# Refining a minibinder against protoporphyrinogen oxidase

The starting design was a 72-residue minibinder that presented mainly its first and third helices to its target, protoporphyrinogen oxidase. All the structures and binding effects described here were computed, and none was measured in a laboratory.

Target sequence: MNNIIIYGSHYGATERYAKELSKETNIEAVTFKEIANVNHYDQIIYLGGLYAGGVYGMSKTLKKLKDIKSKKIIIATVGLADPKNEKNIKNIKNHMKKQLDEDIFKNAKIFHLRGAIDYSKLGFIHKTMMKALIIKIKRTSNDKKTSEDTMILETYNKKVDFVDLSSLNEILNEIIL

Starting binder sequence: MFIKFTKEEAEDMIEFLEDFADFLKDSKDKKEKELKKIVEKLIKKLKKLLKDSDPPYELGVKELDELEKALE

Predicted starting complex, target first:
Amino acid sequence: MNNIIIYGSHYGATERYAKELSKETNIEAVTFKEIANVNHYDQIIYLGGLYAGGVYGMSKTLKKLKDIKSKKIIIATVGLADPKNEKNIKNIKNHMKKQLDEDIFKNAKIFHLRGAIDYSKLGFIHKTMMKALIIKIKRTSNDKKTSEDTMILETYNKKVDFVDLSSLNEILNEIIL
Amino acid sequence: MFIKFTKEEAEDMIEFLEDFADFLKDSKDKKEKELKKIVEKLIKKLKKLLKDSDPPYELGVKELDELEKALE
């Protein structure tokens, strides 16, 4: 029985969740860029930050999956908007449907977590990338802006930390050990 | 002046910049067309660094400043 935690983190919040989950379960956590063969695992826990085009690293990682029926797939998104807001959840899931094969999306257990960002700790490269993202969001019409887009605009150049490690309890209950 | 970065940071930046260039590809705005050219130039330089050298990589602050000014 092979288990893995895989994460994609731009701002550190997703990594914080992944490392805590690894500590609680004794399952190894790796970034999605370090995973060699995702099909080696029977239970896959993917944590990805919401970014410019959906869930960071998710499609590149999970599109390689075969034999979906034989696998336990858990996905947790990490965003700045309220993860309990039904409109926000619908928007996130709509993006996930576009990133994933239908059979992966229907098979996965999906959870939504709230993240953090501190612009004072971002390096020059990441600050520049956030400026480009702001341009993209401002060009998006108001009726098409998501809750996450709005929070990115509202938190730009600020420090916010909405991380709540207790939100992992639902994910811990889902994990088969 | 140079900014040092890892292979992971370079690959992440390339992925982001390629998505951003694709977002800009059909723009009729002159400023956005120039921005796309700057982004594509930076992508090519980052890819060359990855191909031709080992981490940590170095990028001149001037090229990031060019992108920053174009984003204003």

The binder lay against a helical stretch of the target running from F124 to R139. Its first strand covered one end with I3 and F5, helix 1 laid M13, F16, F20 and F23 along the surface, and helix 3 added L64, L67, E68 and L71. Acidic binder residues lined the edges: E15, D19 and E68 paired with target K60, K136 and K131, respectively, and E32 of helix 2 with target R139. Binder E8 rested against target K33, and binder D12 against the target's loop residues H10 and Y56.

Each step made one or more replacements in the incumbent, the best design up to that point.

## Helix 1 and the neighboring face of helix 3

The first step, D19Q in helix 1, came out behind the starting design in the prediction. The aspartate had formed a salt bridge with target K136, which neutral glutamine cannot reproduce. Losing that charge pair is a plausible cause, but the variant could not be placed reliably on the target, so its contacts were unknown. D19 was kept.

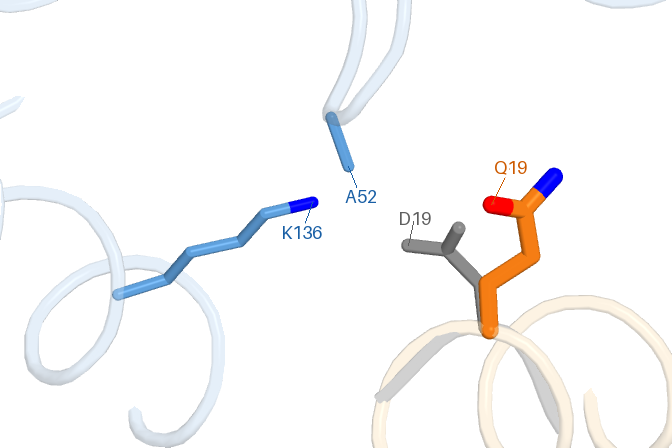
D19Q, with the variant laid onto the earlier design's pose near target A52 and K136; the old side chain is gray, the new one orange and the target's residues blue. The close-ups each come from a single predicted structure, whose polar contacts are dashed; the text goes by what most predictions agree on, which may be fewer bonds.

F16K, in the middle of helix 1, left predicted binding about the same. The phenylalanine had nestled among target Y51, M129, A132 and L133. Lysine kept the first two, gave up the others and reached target H10 with a hydrogen bond, while binder I3 and L17 picked up target I125 and M129, respectively. Lysine has a long hydrocarbon stem as well as a polar tip, and the new contacts may have compensated for the missing ring. The incumbent stood.

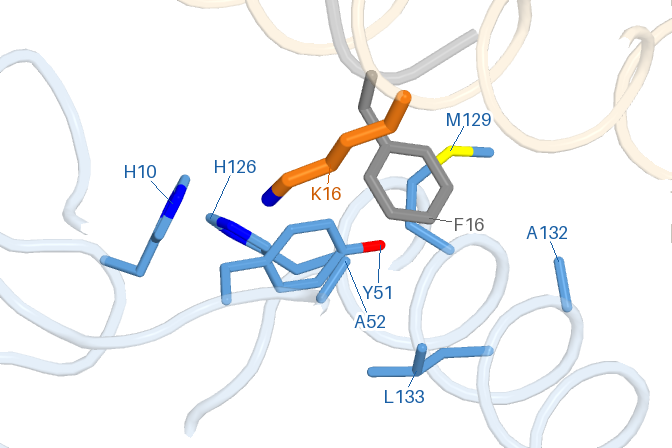
F16K among target residues including H10, Y51, M129, A132 and L133.

The calculation was indifferent to M13V, one turn earlier on the same helix. Methionine had touched target I125, whereas valine touched both I125 and M129, and binder I3 also gained I125. The small branched side chain evidently fitted, but a longer list of neighbors brought no advantage, and it was not adopted.

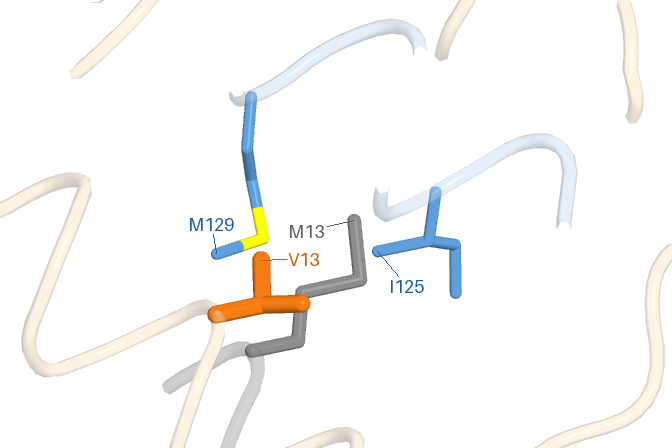
M13V beside target I125 and M129.

On helix 3, L64M came out level with the incumbent. Leucine had leaned on target F124, and methionine kept that contact while extending to target T128. The two hydrophobic side chains are similar in size and seemed to do much the same job, so L64 remained.

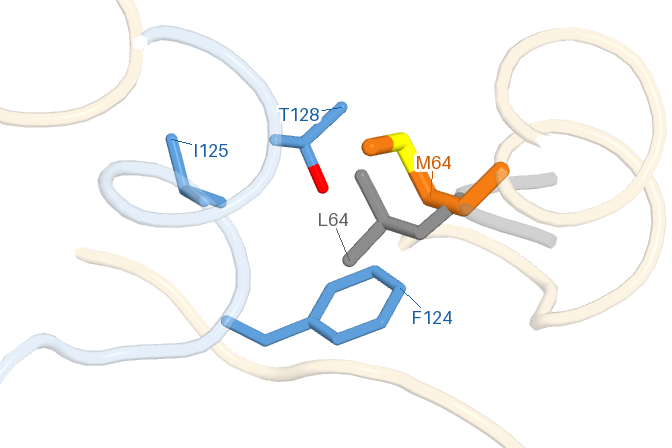
L64M near target F124, I125 and T128.

E15R, a charge reversal on helix 1, was predicted neither to boost nor to diminish binding appreciably. The salt bridge to target K60 disappeared, and arginine found no lasting partner. Meanwhile, binder I3 gained target I125 and binder L17 gained target M129. Those gains may have offset the loss, or the bridge may have been worth little, as is common for charge pairs exposed to water. The glutamate stayed.

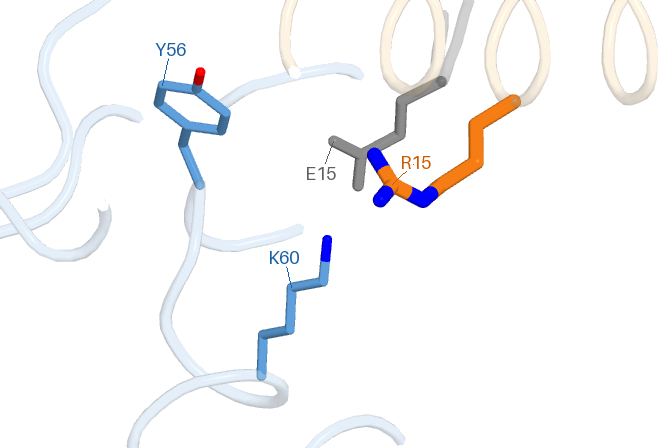
E15R with target Y56 and K60.

Near the end of helix 3, L71M made no real difference to the prediction. Methionine preserved leucine's contacts with target A132 and I135 and added target K131. Any benefit from the longer reach may have been spent on ordering a more flexible chain. The starting design was still the incumbent.

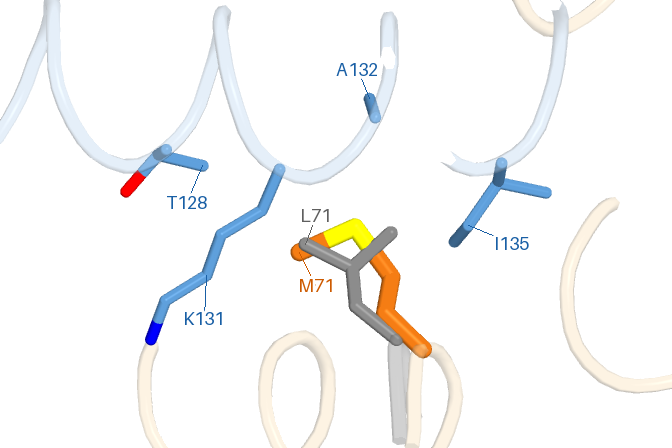
L71M facing target T128, K131, A132 and I135.

## The hydrophobic middle of the interface

The combination F16I+F23A+L71S came out far behind in the prediction and was discarded. In the incumbent, F16 had covered target Y51, M129, A132 and L133, F23 had lain against target K136 and R139, and L71 had met target A132 and I135. The replacements shrank all three side chains, across two helices, and made one polar. No dependable model of the complex emerged. A broad loss of hydrophobic packing is a reasonable reading, though the effect cannot be assigned to any one replacement.

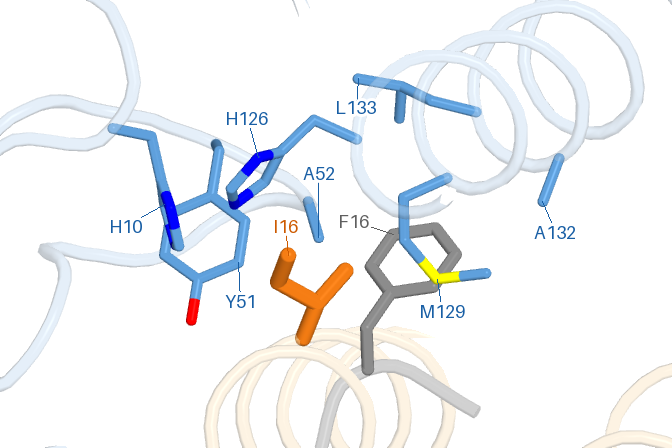
F16I, one of the three replacements, with target residues including Y51, M129, A132 and L133.

F20I, in helix 1, was disfavored by the calculation. The ring had rested on target A132, and the variant's position on the target was too uncertain to read new contacts from. Alanine projects very little from a helix, so a large side chain may be needed to reach and cover it, and isoleucine may have fallen short. F20 was retained.

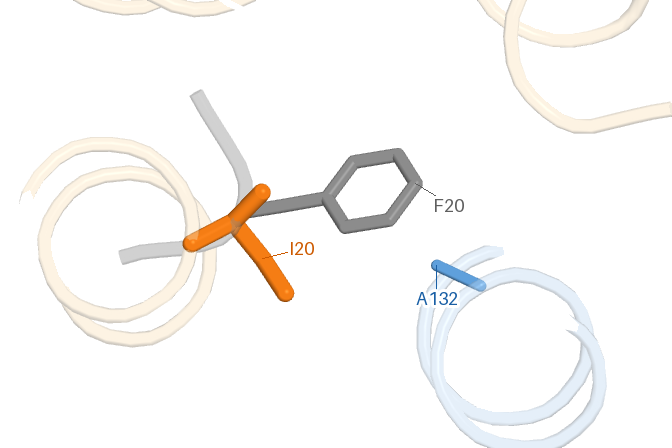
F20I opposite target A132.

M13F was predicted to boost binding by a large margin, and it became the incumbent. Where methionine had reached only target I125, phenylalanine spanned I125, T128 and M129, which lie together on adjacent turns of the target helix. A broad, rigid ring probably filled this space more completely. That reading also fits the earlier valine, which was hydrophobic but small, missed T128 and brought no gain.

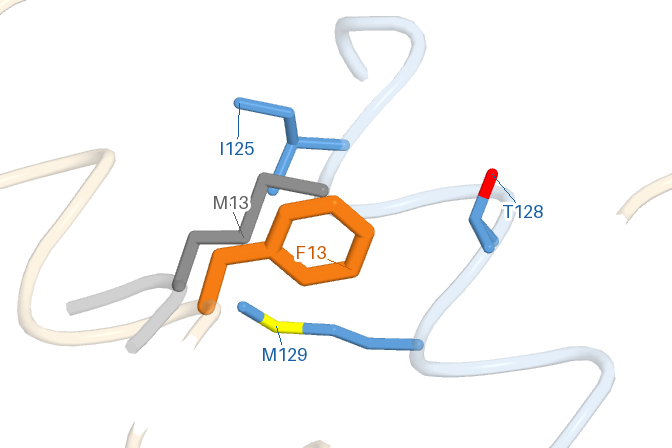
M13F against target I125, T128 and M129.

Tried again with F13 in place, L71M once more finished about even in the prediction. By now leucine itself touched target K131 along with A132 and I135, and methionine met the same three. Binder F20 gained a contact with target K136, without evident benefit. Either side chain appeared adequate for this patch, and leucine was kept.

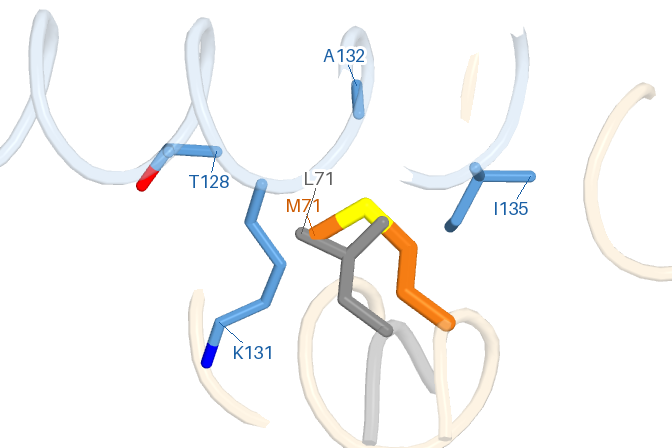
L71M in the F13 design, with target T128, K131, A132 and I135.

## The rim of the interface

E11D+S27Q+E32D came out ahead in the prediction, and all three replacements joined M13F in the incumbent. Position 11, on helix 1, had no persistent target contact before or after. Loop position 27 only grazed target R139, whether as serine or glutamine. On helix 2, the shorter D32 kept the salt bridge to R139 but lost the packing that glutamate had made against it. These contacts do not explain the gain, and no variant separated the three replacements.

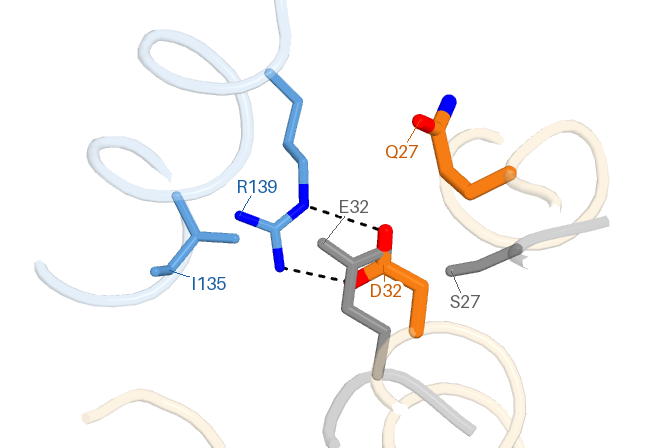
E32D and S27Q near target I135 and R139.

The calculation favored E9L, near the start of helix 1. Glutamate had made no stable contact with the target, but leucine settled against target I125 and H126. This probably extended the hydrophobic patch around binder F13, one turn away, and may also have helped by removing a charge from its edge. L9 was carried forward.

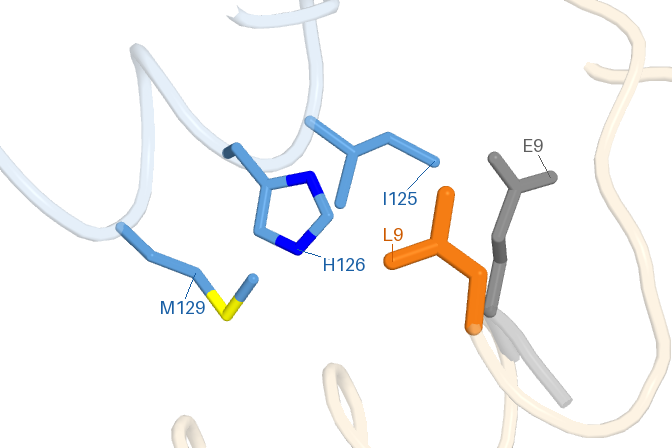
E9L beside target I125, H126 and M129.

Next door, E8Q left the prediction essentially unchanged. Glutamate had lain against target K33 and shared a backbone hydrogen bond with it. Glutamine still touched K33 but hydrogen-bonded to target Y56 instead. Binder D12 lost a salt bridge it had by then formed with K33, and binder F16 lost target Y51. The rearrangements seemed to roughly cancel, and E8 stayed.

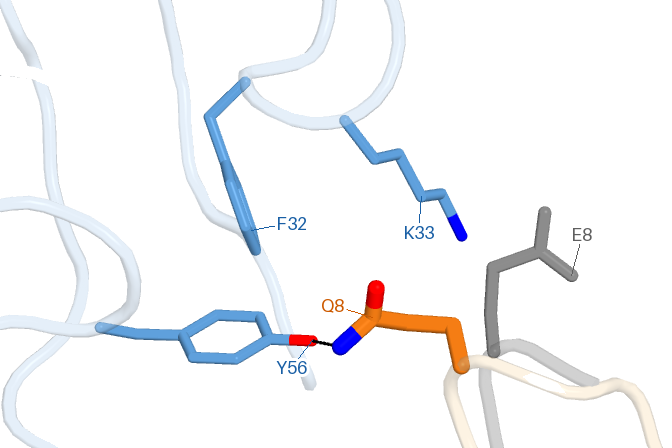
E8Q with target F32, K33 and Y56.

D12V, also on helix 1, was predicted to diminish binding. Aspartate had contacted target H10 and Y56, hydrogen-bonded to Y56 and paired with target K33. Valine kept the packing and added target M129, but could make neither polar interaction. Elsewhere, binder E15 lost its bridge to target K60, while binder L71 gained target K131. Each of the two salt bridges had vanished in an earlier step without a net penalty, so the cost may have come from the hydrogen bond or from losing several polar links together. D12 was retained.

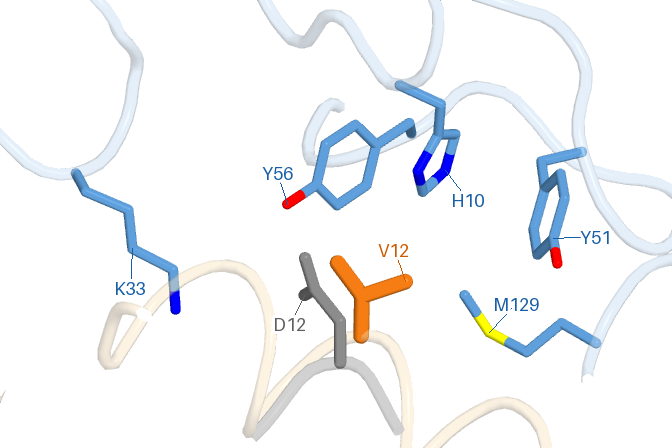
D12V among target H10, K33, Y51, Y56 and M129.

With V61R, on helix 3, the design came out neither ahead nor behind in the prediction. Neither valine nor arginine engaged the target consistently, which suggests the position lay outside the working interface. Binder F13 lost its contact with target T128 at no clear cost, a hint that the ring's value did not rest on that contact alone. The replacement was not kept.

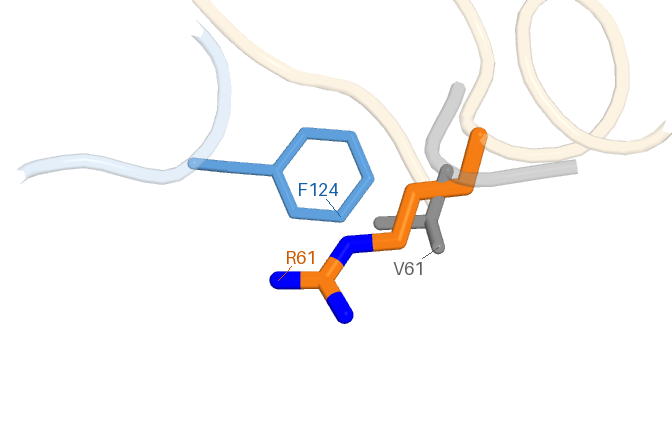
V61R with target F124.

## The complete interface

The best design overall carried E9L+E11D+M13F+S27Q+E32D. It came out far ahead of the starting design in the prediction, and its interface was modelled with confidence.

Final binder sequence: MFIKFTKELADDFIEFLEDFADFLKDQKDKKDKELKKIVEKLIKKLKKLLKDSDPPYELGVKELDELEKALE

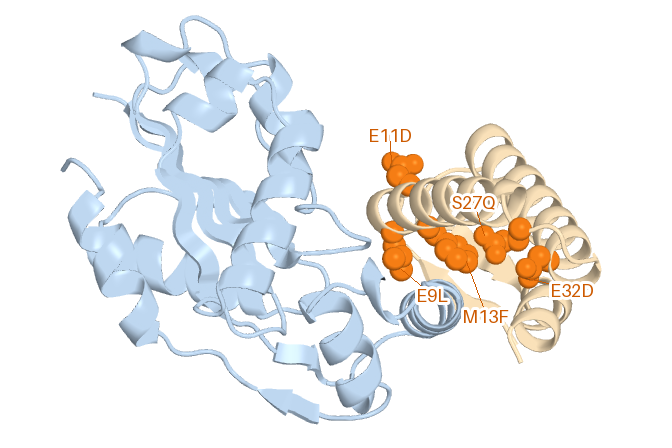
The whole final complex, with the target pale blue, the binder pale orange and the side chains that differ from the start shown as orange spheres.

Above all, the predictions favored generous hydrophobic coverage of the target helix from F124 to I135. That meant an aromatic ring at binder position 13, over target I125, T128 and M129, a leucine at position 9 against target I125 and H126, and phenylalanine in preference to isoleucine at position 20, over target A132. Binder F16, F23 and L71 completed this surface, although lysine was tolerated at 16 and methionine at 64 and 71.

Around that surface, the calculation preferred aspartate at binder position 12, facing target K33 and Y56. It also preferred aspartate to glutamine at 19, though the bridge to target K136 was not among the final design's contacts. An acidic residue at binder position 32 paired with target R139 in both the starting and final designs, with aspartate favored only as part of a group with D11 and Q27. The replacements tried at positions 8, 15 and 61 mattered little. What the predictions argued against was shrinking F20, stripping bulk from positions 16, 23 and 71 together, and exchanging the aspartates at 12 and 19 for the neutral side chains tried there.